A lone glycine sits in the middle of a glutamate-rich loop on YedF, a sulfurtransferase-like selenium metabolism protein from Bacillota. That loop and the surrounding helices and loops form the site for the binder described here, an antibody Fv. All structures and outcomes below are predicted by a model, and none has been checked in the lab.

Target sequence: MFNQKNESAVTAWATGLQTVVALGSDTMGAGDDQLGRVLMKSFLYTLTQLHCQPEALVLYNSAVKLAEEGAESVEDLRKLEEQGIRILVCGTCLNYFELTDRLAAGRVSNMYEITETLHAAGSVIRP

Starting design: VH: EVQLVESGGGLVQPGGSLRLSCAASGFTFSYYVMNWVRQAPGKGLEWVGFIRSKDKGETTEYSTSVKGRFTISRDNSKNTLYLQMNSLRAEDTAVYYCAREGGGWSLAFWGQGTLVTVSS VL: DIQMTQSPSSLSASVGDRVTITCRASSSVKAVHWYQQKPGKAPKLLIYDTSRLESGVPSRFSGSGSGTDYTLTISSLQPEDFATYYCQQRDEYTNTFGQGTKLEIK

Here is the predicted structure of the unmutated complex.
């Protein structure tokens, strides 16, 4: 059990293939919302530049706004998709914010798939 | 940095035609809804129309004041938005702004505008 | 088409004052956006989705409302805030601006 997990963690560290980024807000961190939006933009851009990239991003709660038409983050989210990274966007959250028809990056997912993705991850980053 | 630069404005006679261009840079043009907004001298803002992103089929919508006379198009390979204005009238005299949509379908980025004067 | 009516059409105020500008839609809308325009300049987005502050906009600006009634508030006027303000609604098919509110120094 631990030996397989240790080998998976080393492989994930070396390639980033088992890392999942969980975004629960449209800001990075808590405190100042304007600064948090600047930090989130920088974080997403940086992900596009890493040699070892996450396997997936999961977006829930207000983080689904990062994927709406016209959001500053759409450029980087679409770049991540082009690079082969899955972007799962909580459908219940999209419906709550009335954004279902305005999705511009990622694909609509549900809590079962998002939870399964997080559970299967070797590492989860929550910025 | 997002930049939008309009061109093609000038003096034109009533009944004439004019084509405006908007050169876009600093973003992936095909991802965004683009708008034309005009402002007659001393007056408020008036929406002219928009064209949807590539993923939404590049379909257009127009205000009733210009529908049937104006045509919005885009060339995503050249990062350029166009406004073809036909059957121009004196009330079309305005500064014409190009604008890119942001969150909420707001108009987050604007060019500096180009003046169209329709006069004999 | 939805009509957007701003009140007042103009007002005079002093530096430091709290100012509220209202925007009324002819039928219910989902959200309203607010723009500032100074003479000879393009409009600048201040508030989108009713209450979200655009990047780089000072926190003295705030927005609120729902349904047909929306407000823009400037909590303490600064000299650079004297301008014309527009509200706007946008749905899947149309865009509509209010007629504008001119804010002048007293």
């Amino acid at each position: 059990m631990f030996n397989q997990k240790n080998e998976s963690a080393v492989t994930a560290w070396a390639t980033g293939l088992q890392t999942v980024v969980a975004l629960g807000s449209d800001t990075m961190g808590a405190g100042d919302d304007q600064l948090g939006r600047v930090l989130m933009k920088s974080f997403l851009y940086t992900l596009t530049q890493l040699h070892c990239q996450p396997e997936a991003l999961v977006l829930y709660n207000s983080a689904v706004k990062l994927a709406e038409e016209g959001a500053e983050s759409v450029e980087d989210l679409r770049k991540l998709e082009e690079q082969g990274i899955r972007i799962l966007v909580c459908g219940t959250c999209l419906n709550y914010f009335e954004l279902t028809d305005r999705l511009a990056a990622g694909r609509v997912s549900n809590m079962y798939e998002i939870t399964e993705t997080l559970h299967a991850a070797g590492s989860v980053i929550r910025p | 940095e997002v930049q939008l630069v309009e061109s093609g404005g000038g003096l034109v006679q009533p009944g004439g035609s004019l084509r405006l261009s908007c050169a876009a840079s600093g973003f992936t043009f095909s991802y965004y809804v683009m708008n034309w907004v005009r402002q007659a001298p001393g007056k408020g803002l008036e929406w002219v129309g928009f064209i949807r992103s590539k993923d939404k089929g590049e379909t257009t919508e127009y205000s009733t004041s210009v529908k049937g006379r104006f045509t919005i198009s885009r060339d995503n390979s050249k990062n350029t938005l166009y406004l073809q204005m036909n059957s121009l009238r004196a009330e079309d005299t305005a500064v014409y702004y190009c604008a890119r949509e942001g969150g909420g379908w707001s108009l987050a980025f604007w060019g500096q505008g180009t003046l169209v004067t329709v006069s004999s | 088409d939805i009509q957007m009516t701003q009140s007042p059409s103009s007002l005079s105020a002093s530096v430091g004052d709290r100012v509220t500008i209202t925007c009324r839609a002819s039928s219910s809308v989902k959200a309203v956006h607010w723009y500032q325009q100074k003479p000879g300049k393009a409009p600048k987005l201040l508030i989108y989705d009713t209450s979200r502050l655009e990047s780089g906009v000072p926190s003295r600006f705030s927005g609120s409302g729902s349904g047909t009634d929306y407000t823009l508030t400037i909590s303490s006027l600064q000299p650079e805030d004297f301008a014309t303000y527009y509200c706007q609604q946008r749905d899947e098919y149309t865009n509509t601006f209010g007629q504008g509110t001119k804010l002048e120094i007293k």

Binder residues carry H: for the heavy chain or L: for the light chain, and target residues have no prefix. Numbering runs sequentially along each chain and follows no antibody scheme. Each trial is compared with the baseline, the best design up to that point.

In the starting design, H:Thr28 and H:Tyr32 of CDR-H1 hydrogen-bond to the helical Glu75, while H:Tyr31 lies against Glu75 and Arg78. CDR-H3 hydrogen-bonds to Glu68, Glu69 and the glycine, Gly70. Salt bridges join H:Asp55 to Arg78, L:Lys30 to Glu98 and L:Arg52 to Asp26.

Swapped into the baseline in trial 1, H:Ser53Lys and L:Asp49Ser are predicted to impair binding severely. H:Ser53 in CDR-H2 grazes Glu69, and L:Asp49 in CDR-L2 sits near the like charge of Glu68. On charge alone both swaps look reasonable, yet the variant cannot be placed on the target with confidence, so there are no new contacts to explain the loss. The starting design remains the baseline.

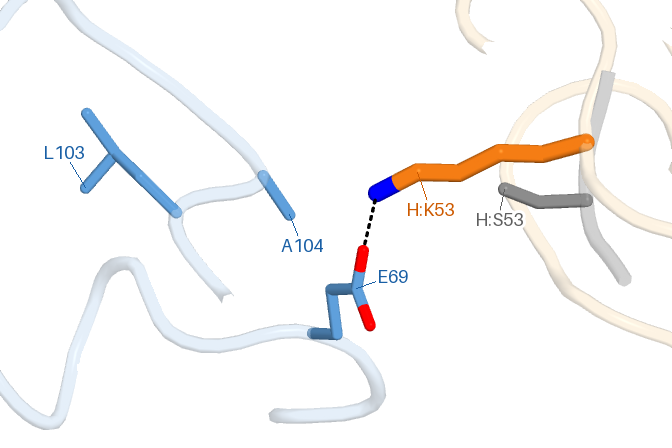
H:Ser53Lys near Glu69, Leu103 and Ala104, with the old side chain in gray, the new one in orange and target residues in blue. Each close-up shows one of several predicted models, with close polar atoms joined by dashes; some don't hold up in repeat predictions, and the text doesn't count them.

In trial 2, modelled binding after H:Phe27Leu, H:Gly102Ala, L:Arg52Asn and L:Leu53Phe is worse than that of the baseline. H:Leu27 skims Glu75 as the phenylalanine does, and H:Ala102 stays at the edge of Glu69 and Gly70. The clearer change is in CDR-L2, where L:Asn52 gives up the salt bridge to Asp26 and L:Phe53 loses a faint touch on Gln34. The missing bridge is a plausible cause, though the swaps cannot be separated. None is kept.

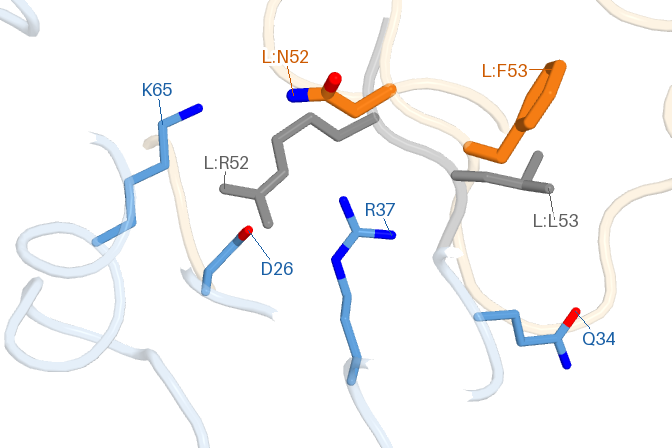
L:Arg52Asn and L:Leu53Phe with Asp26, Gln34, Arg37 and Lys65.

If the binder undergoes L:Glu54Gln and L:Glu92Asp, as in trial 3, its complex is expected to form more readily. Neither position, in CDR-L2 and CDR-L3 respectively, holds a lasting contact before or after. Elsewhere, H:Arg52 gains salt bridges to Glu69 and Asp101 and a hydrogen bond to the Asp101 backbone, while H:Trp105 loses its bond to Glu69. Shedding a negative charge may suit this acidic site, but any effect appears indirect. Both swaps enter the baseline.

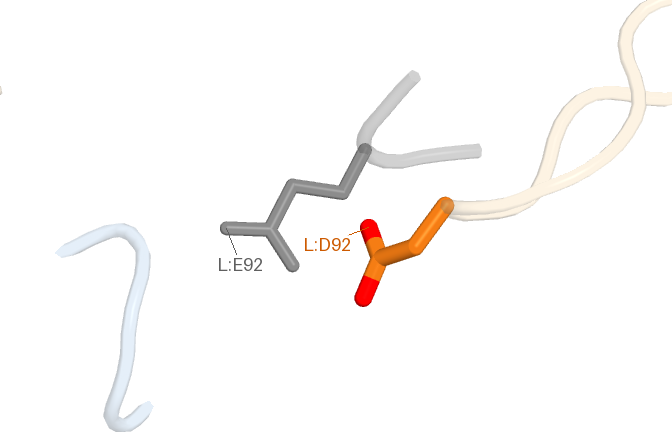
L:Glu92Asp, with no target residue near enough to be drawn.

Trial 4 pairs H:Gly102Glu with L:Leu53Ser, and the computed verdict is strongly destabilizing for binding. H:Gly102 in CDR-H3 lies just off Glu69, Gly70 and Ala71, so the glutamate brings bulk and negative charge to an already acidic loop. L:Ser53 brushes Gln34 and Arg37 much as the leucine does. H:Ser53 gains a hydrogen bond to Glu69, but the binder loses the links from H:Tyr31 to Glu82 and the salt bridge from H:Arg52 to Asp101, and H:Tyr32 no longer nestles against Glu75. The baseline stands.

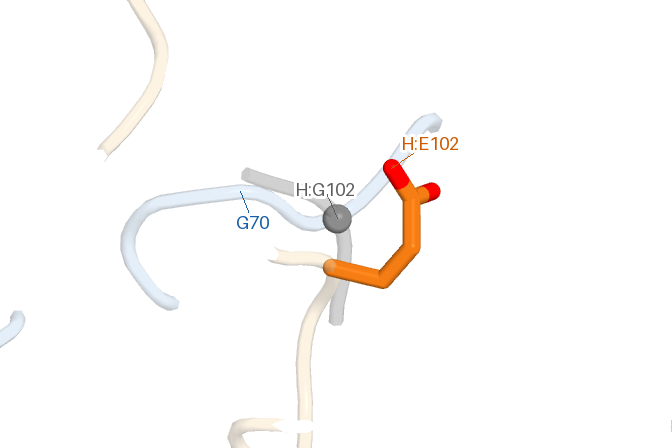
H:Gly102Glu beside Gly70.

For the H:Arg52Lys and H:Glu101Tyr variant of trial 5, the interface is predicted to bind far worse. In the baseline, H:Arg52 of CDR-H2 bridges Glu69 and Asp101, and H:Glu101 of CDR-H3 pairs with Arg102. Lysine keeps the charge but lacks the broad hydrogen-bonding head of arginine, and tyrosine cannot form a salt bridge. Either could matter, but the model finds no reliable placement to inspect. Both swaps are dropped.

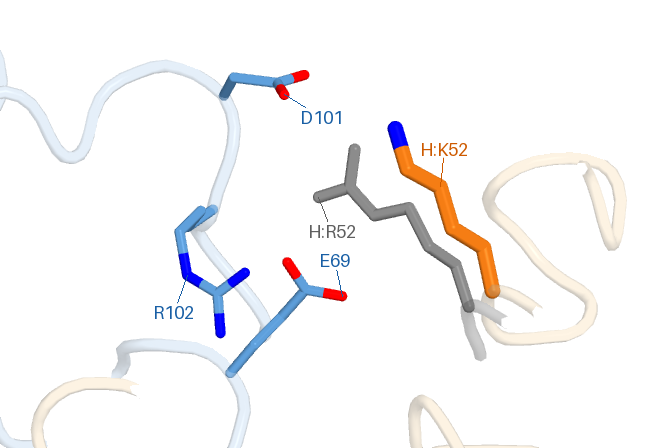
H:Arg52Lys, laid onto the earlier design's pose, with Glu69, Asp101 and Arg102.

Given H:Trp105Arg, L:Asp91Ser, L:Tyr93Gly and L:Asn95Thr in trial 6, predicted binding rises. H:Arg105 in CDR-H3 rests against Arg102 as the tryptophan does, now with like charges close together. Arginines can stack through their flat ends, which may make this tolerable. The CDR-L3 positions stay clear of the target, and H:Arg52 loses its links to Glu69 and Asp101. The contacts do not explain the gain, although the binder again becomes less negative. All four swaps are carried forward.

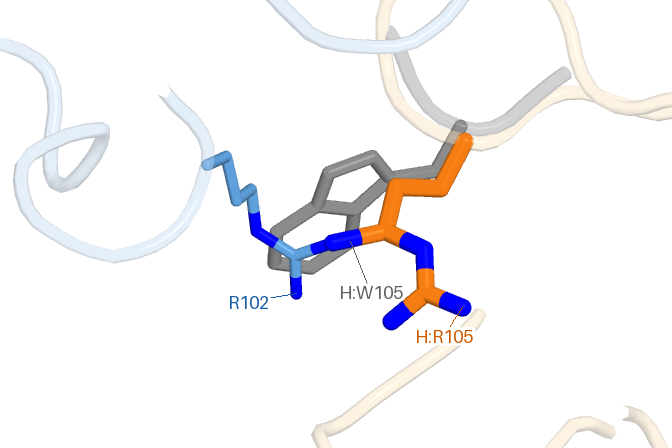
H:Trp105Arg next to Arg102.

Introduced into the baseline in trial 7, H:Tyr31Ser and H:Gly104Arg sharply weaken modelled binding. H:Ser31 hydrogen-bonds to Arg78 but gives up the ring that covers Glu75 and Arg78. H:Arg104 keeps the glycine's backbone bond to Glu68 and reaches the Phe97 backbone, while pressing against the positive Lys65. H:Thr28 and H:Tyr32 each lose part of their hold on Glu75. Poorer packing on the helix and repulsion from Lys65 may both contribute, and neither swap is retained.

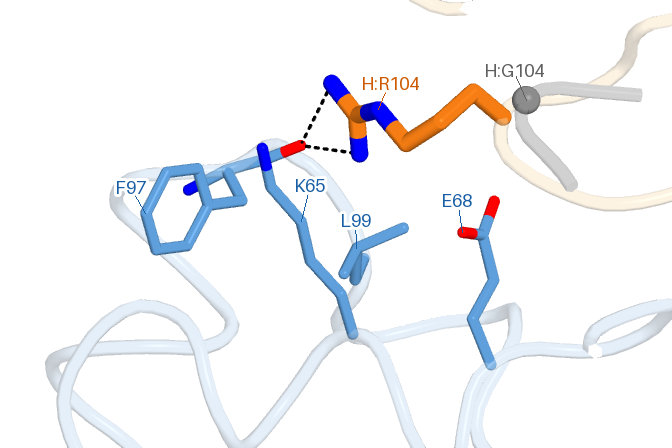
H:Gly104Arg among Lys65, Glu68, Phe97 and Leu99.

In trial 8, binding after H:Val33Leu and L:Arg52Asn is computed to be worse than the baseline's. H:Leu33 in CDR-H1 loses the valine's slight contact with Glu69. L:Asn52 still leans on Arg37 and escapes the like charges of Arg37 and Lys65, but it has no bridge to Asp26. As in trial 2, that bridge seems worth more than the relief from repulsion. New links from H:Lys56 to the Asp101 backbone and from H:Glu101 to Arg102 do not rescue the variant, and the baseline is unchanged.

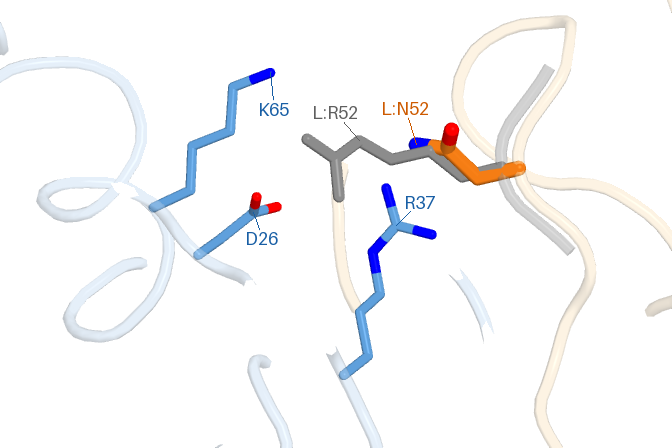
L:Arg52Asn with Asp26, Arg37 and Lys65.

If the binder takes H:Arg100Tyr and L:Lys30Ala, as in trial 9, the complex is expected to form far less readily. H:Arg100 in CDR-H3 hydrogen-bonds to the Gly70 backbone, and L:Lys30 in CDR-L1 forms a salt bridge with Glu98. Neither replacement engages the target, and H:Lys56 also comes away from Arg102. Removing these positive anchors from an acidic surface probably accounts for the loss, in unknown shares. The swaps are set aside.

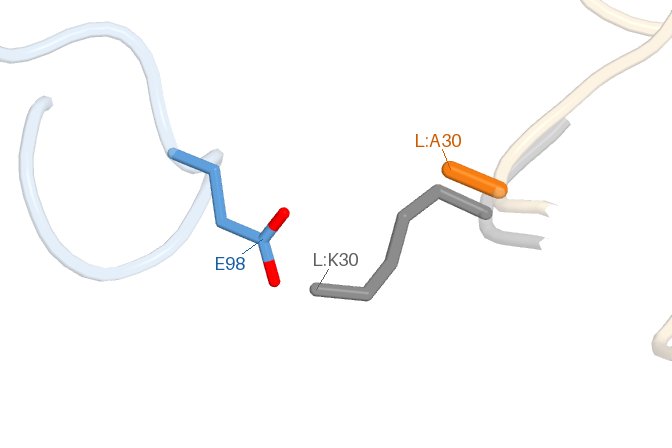
L:Lys30Ala opposite Glu98.

Trial 10 combines H:Val33Thr and L:Arg52Gln, which the model judges highly destabilizing for binding. H:Thr33 turns a glancing contact with Glu69 into hydrogen bonding, and L:Gln52 hydrogen-bonds to Arg37. However, the Asp26 salt bridge is gone, H:Lys56 leaves Glu69, and H:Glu101 comes near that residue's like charge while pairing with Arg102. Neutral hydrogen bonds apparently do not repay these costs, and the baseline stays.

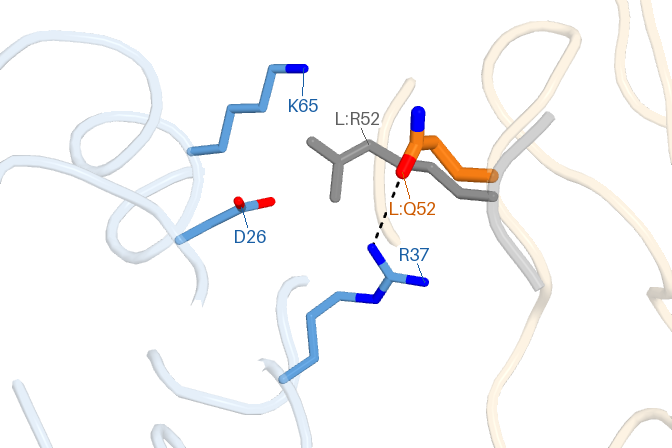
L:Arg52Gln with Asp26, Arg37 and Lys65.

For trial 11, with H:Asp55Glu and L:Leu53Asp, the modelled interface binds worse. H:Glu55 in CDR-H2 preserves the salt bridge to Arg78 with a longer side chain. L:Asp53 loses the leucine's packing against Gln34 and only grazes Arg37, without pairing with it. Trading a nonpolar contact for an unpaired charge is the likelier cause, though it is not tested alone. Neither swap is adopted.

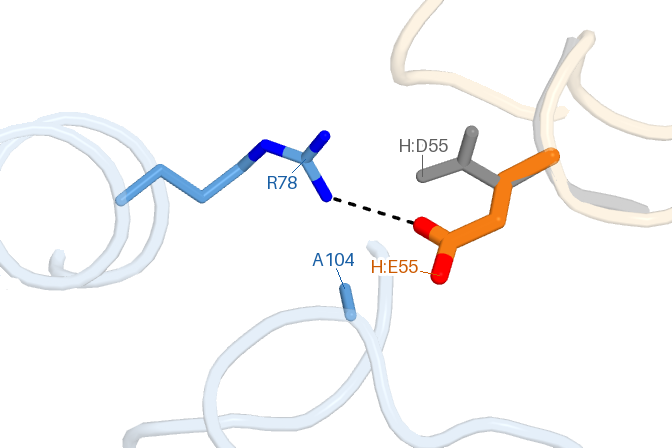
H:Asp55Glu near Arg78 and Ala104.

With H:Tyr31Ile and L:Arg52Lys in trial 12, computed binding rises. H:Ile31 stays against Arg78, though no longer against Glu75. L:Lys52 keeps the Asp26 salt bridge and the packing with Arg37, and while it remains near Lys65, its charge no longer crowds that of Arg37. The H:Gly103 backbone now hydrogen-bonds to that of Gly70, and L:Ser55 bonds to Glu72, although H:Asp55 loses its bridge to Arg78. Lysine may serve Asp26 with less repulsion, but the credit belongs to the pair, and both join the baseline.

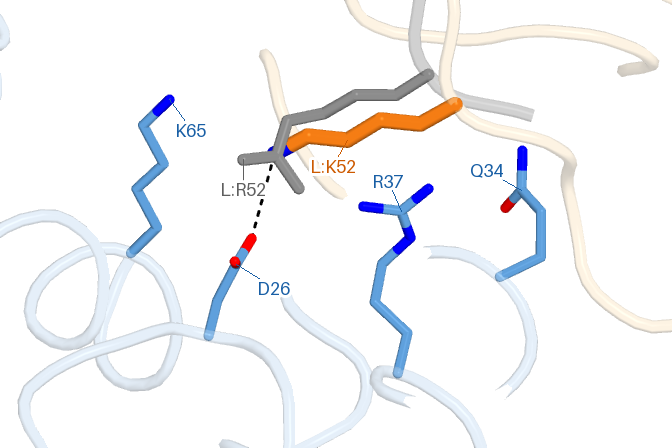
L:Arg52Lys with Asp26, Gln34, Arg37 and Lys65.

Swapped into the baseline in trial 13, H:Thr28Val and H:Tyr32Ser are predicted to impair binding. Valine resembles threonine in shape but lacks its hydroxyl, and H:Val28 lies against Glu75 without hydrogen bonding. H:Ser32 loses the tyrosine's packing with Gly70 and Glu75 and its bond to Glu75. Bonds to Glu68, Gly70 and Glu72 disappear elsewhere. Extra packing by H:Ile31 and H:Val33 does not compensate, suggesting that Glu75 needs polar partners. The baseline holds.

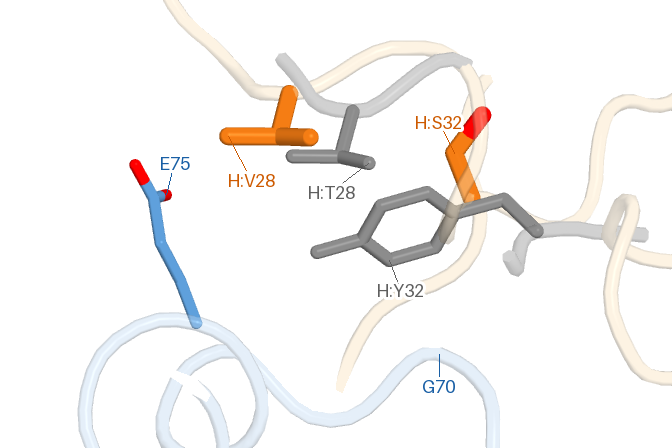
H:Thr28Val and H:Tyr32Ser with Gly70 and Glu75.

In trial 14, expected binding after H:Gly102Tyr and L:Lys52Tyr is far below that of the baseline. H:Tyr102 settles against Glu72, while H:Gly103 loses its backbone bond to Gly70, as though the ring pushes the loops apart. L:Tyr52 covers Asp26 and Arg37 but offers no charge to pair with the aspartate. H:Arg52 regains Glu69, yet the L:Lys30 bridge to Glu98 and the H:Thr28 backbone bond to Glu75 are lost. Both swaps are discarded.

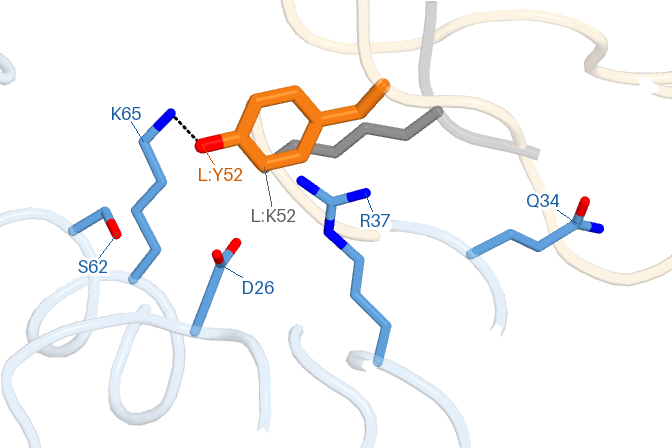
L:Lys52Tyr with Asp26, Gln34, Arg37, Ser62 and Lys65.

The best design overall is that of trial 12, which has a confidently modelled interface and is predicted to bind far better than the start. It carries H:Tyr31Ile, H:Trp105Arg, L:Arg52Lys, L:Glu54Gln, L:Asp91Ser, L:Glu92Asp, L:Tyr93Gly and L:Asn95Thr.

Final design: VH: EVQLVESGGGLVQPGGSLRLSCAASGFTFSIYVMNWVRQAPGKGLEWVGFIRSKDKGETTEYSTSVKGRFTISRDNSKNTLYLQMNSLRAEDTAVYYCAREGGGRSLAFWGQGTLVTVSS VL: DIQMTQSPSSLSASVGDRVTITCRASSSVKAVHWYQQKPGKAPKLLIYDTSKLQSGVPSRFSGSGSGTDYTLTISSLQPEDFATYYCQQRSDGTTTFGQGTKLEIK

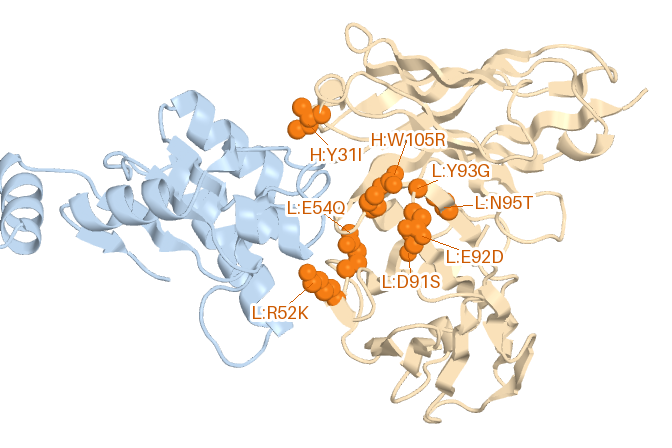
The whole final complex, with the target in pale blue, the binder in pale orange and side chains that differ from the start as orange spheres.

Since every trial changes several residues, the preferences at single positions are inferences. The predictions favor hydroxyl-bearing H:Thr28 and H:Tyr32 at Glu75, with a sizeable nonpolar residue at H:31 against Arg78. Along the acidic loop they favor H:Arg100, a small H:Ser53 and glycines at H:102 to H:104, which let the backbone approach Glu68 and Gly70. On the light chain they favor a positive residue at L:52 for Asp26, with lysine in the best design, along with L:Lys30 for Glu98 and L:Leu53 against Gln34.

The predictions disfavor neutral residues at L:52, added side chains at H:102, a long positive side chain directed at Lys65 and the removal of hydrogen-bond donors around Glu75. On this target, a new hydrogen bond or extra packing does not appear to make up for losing those anchors.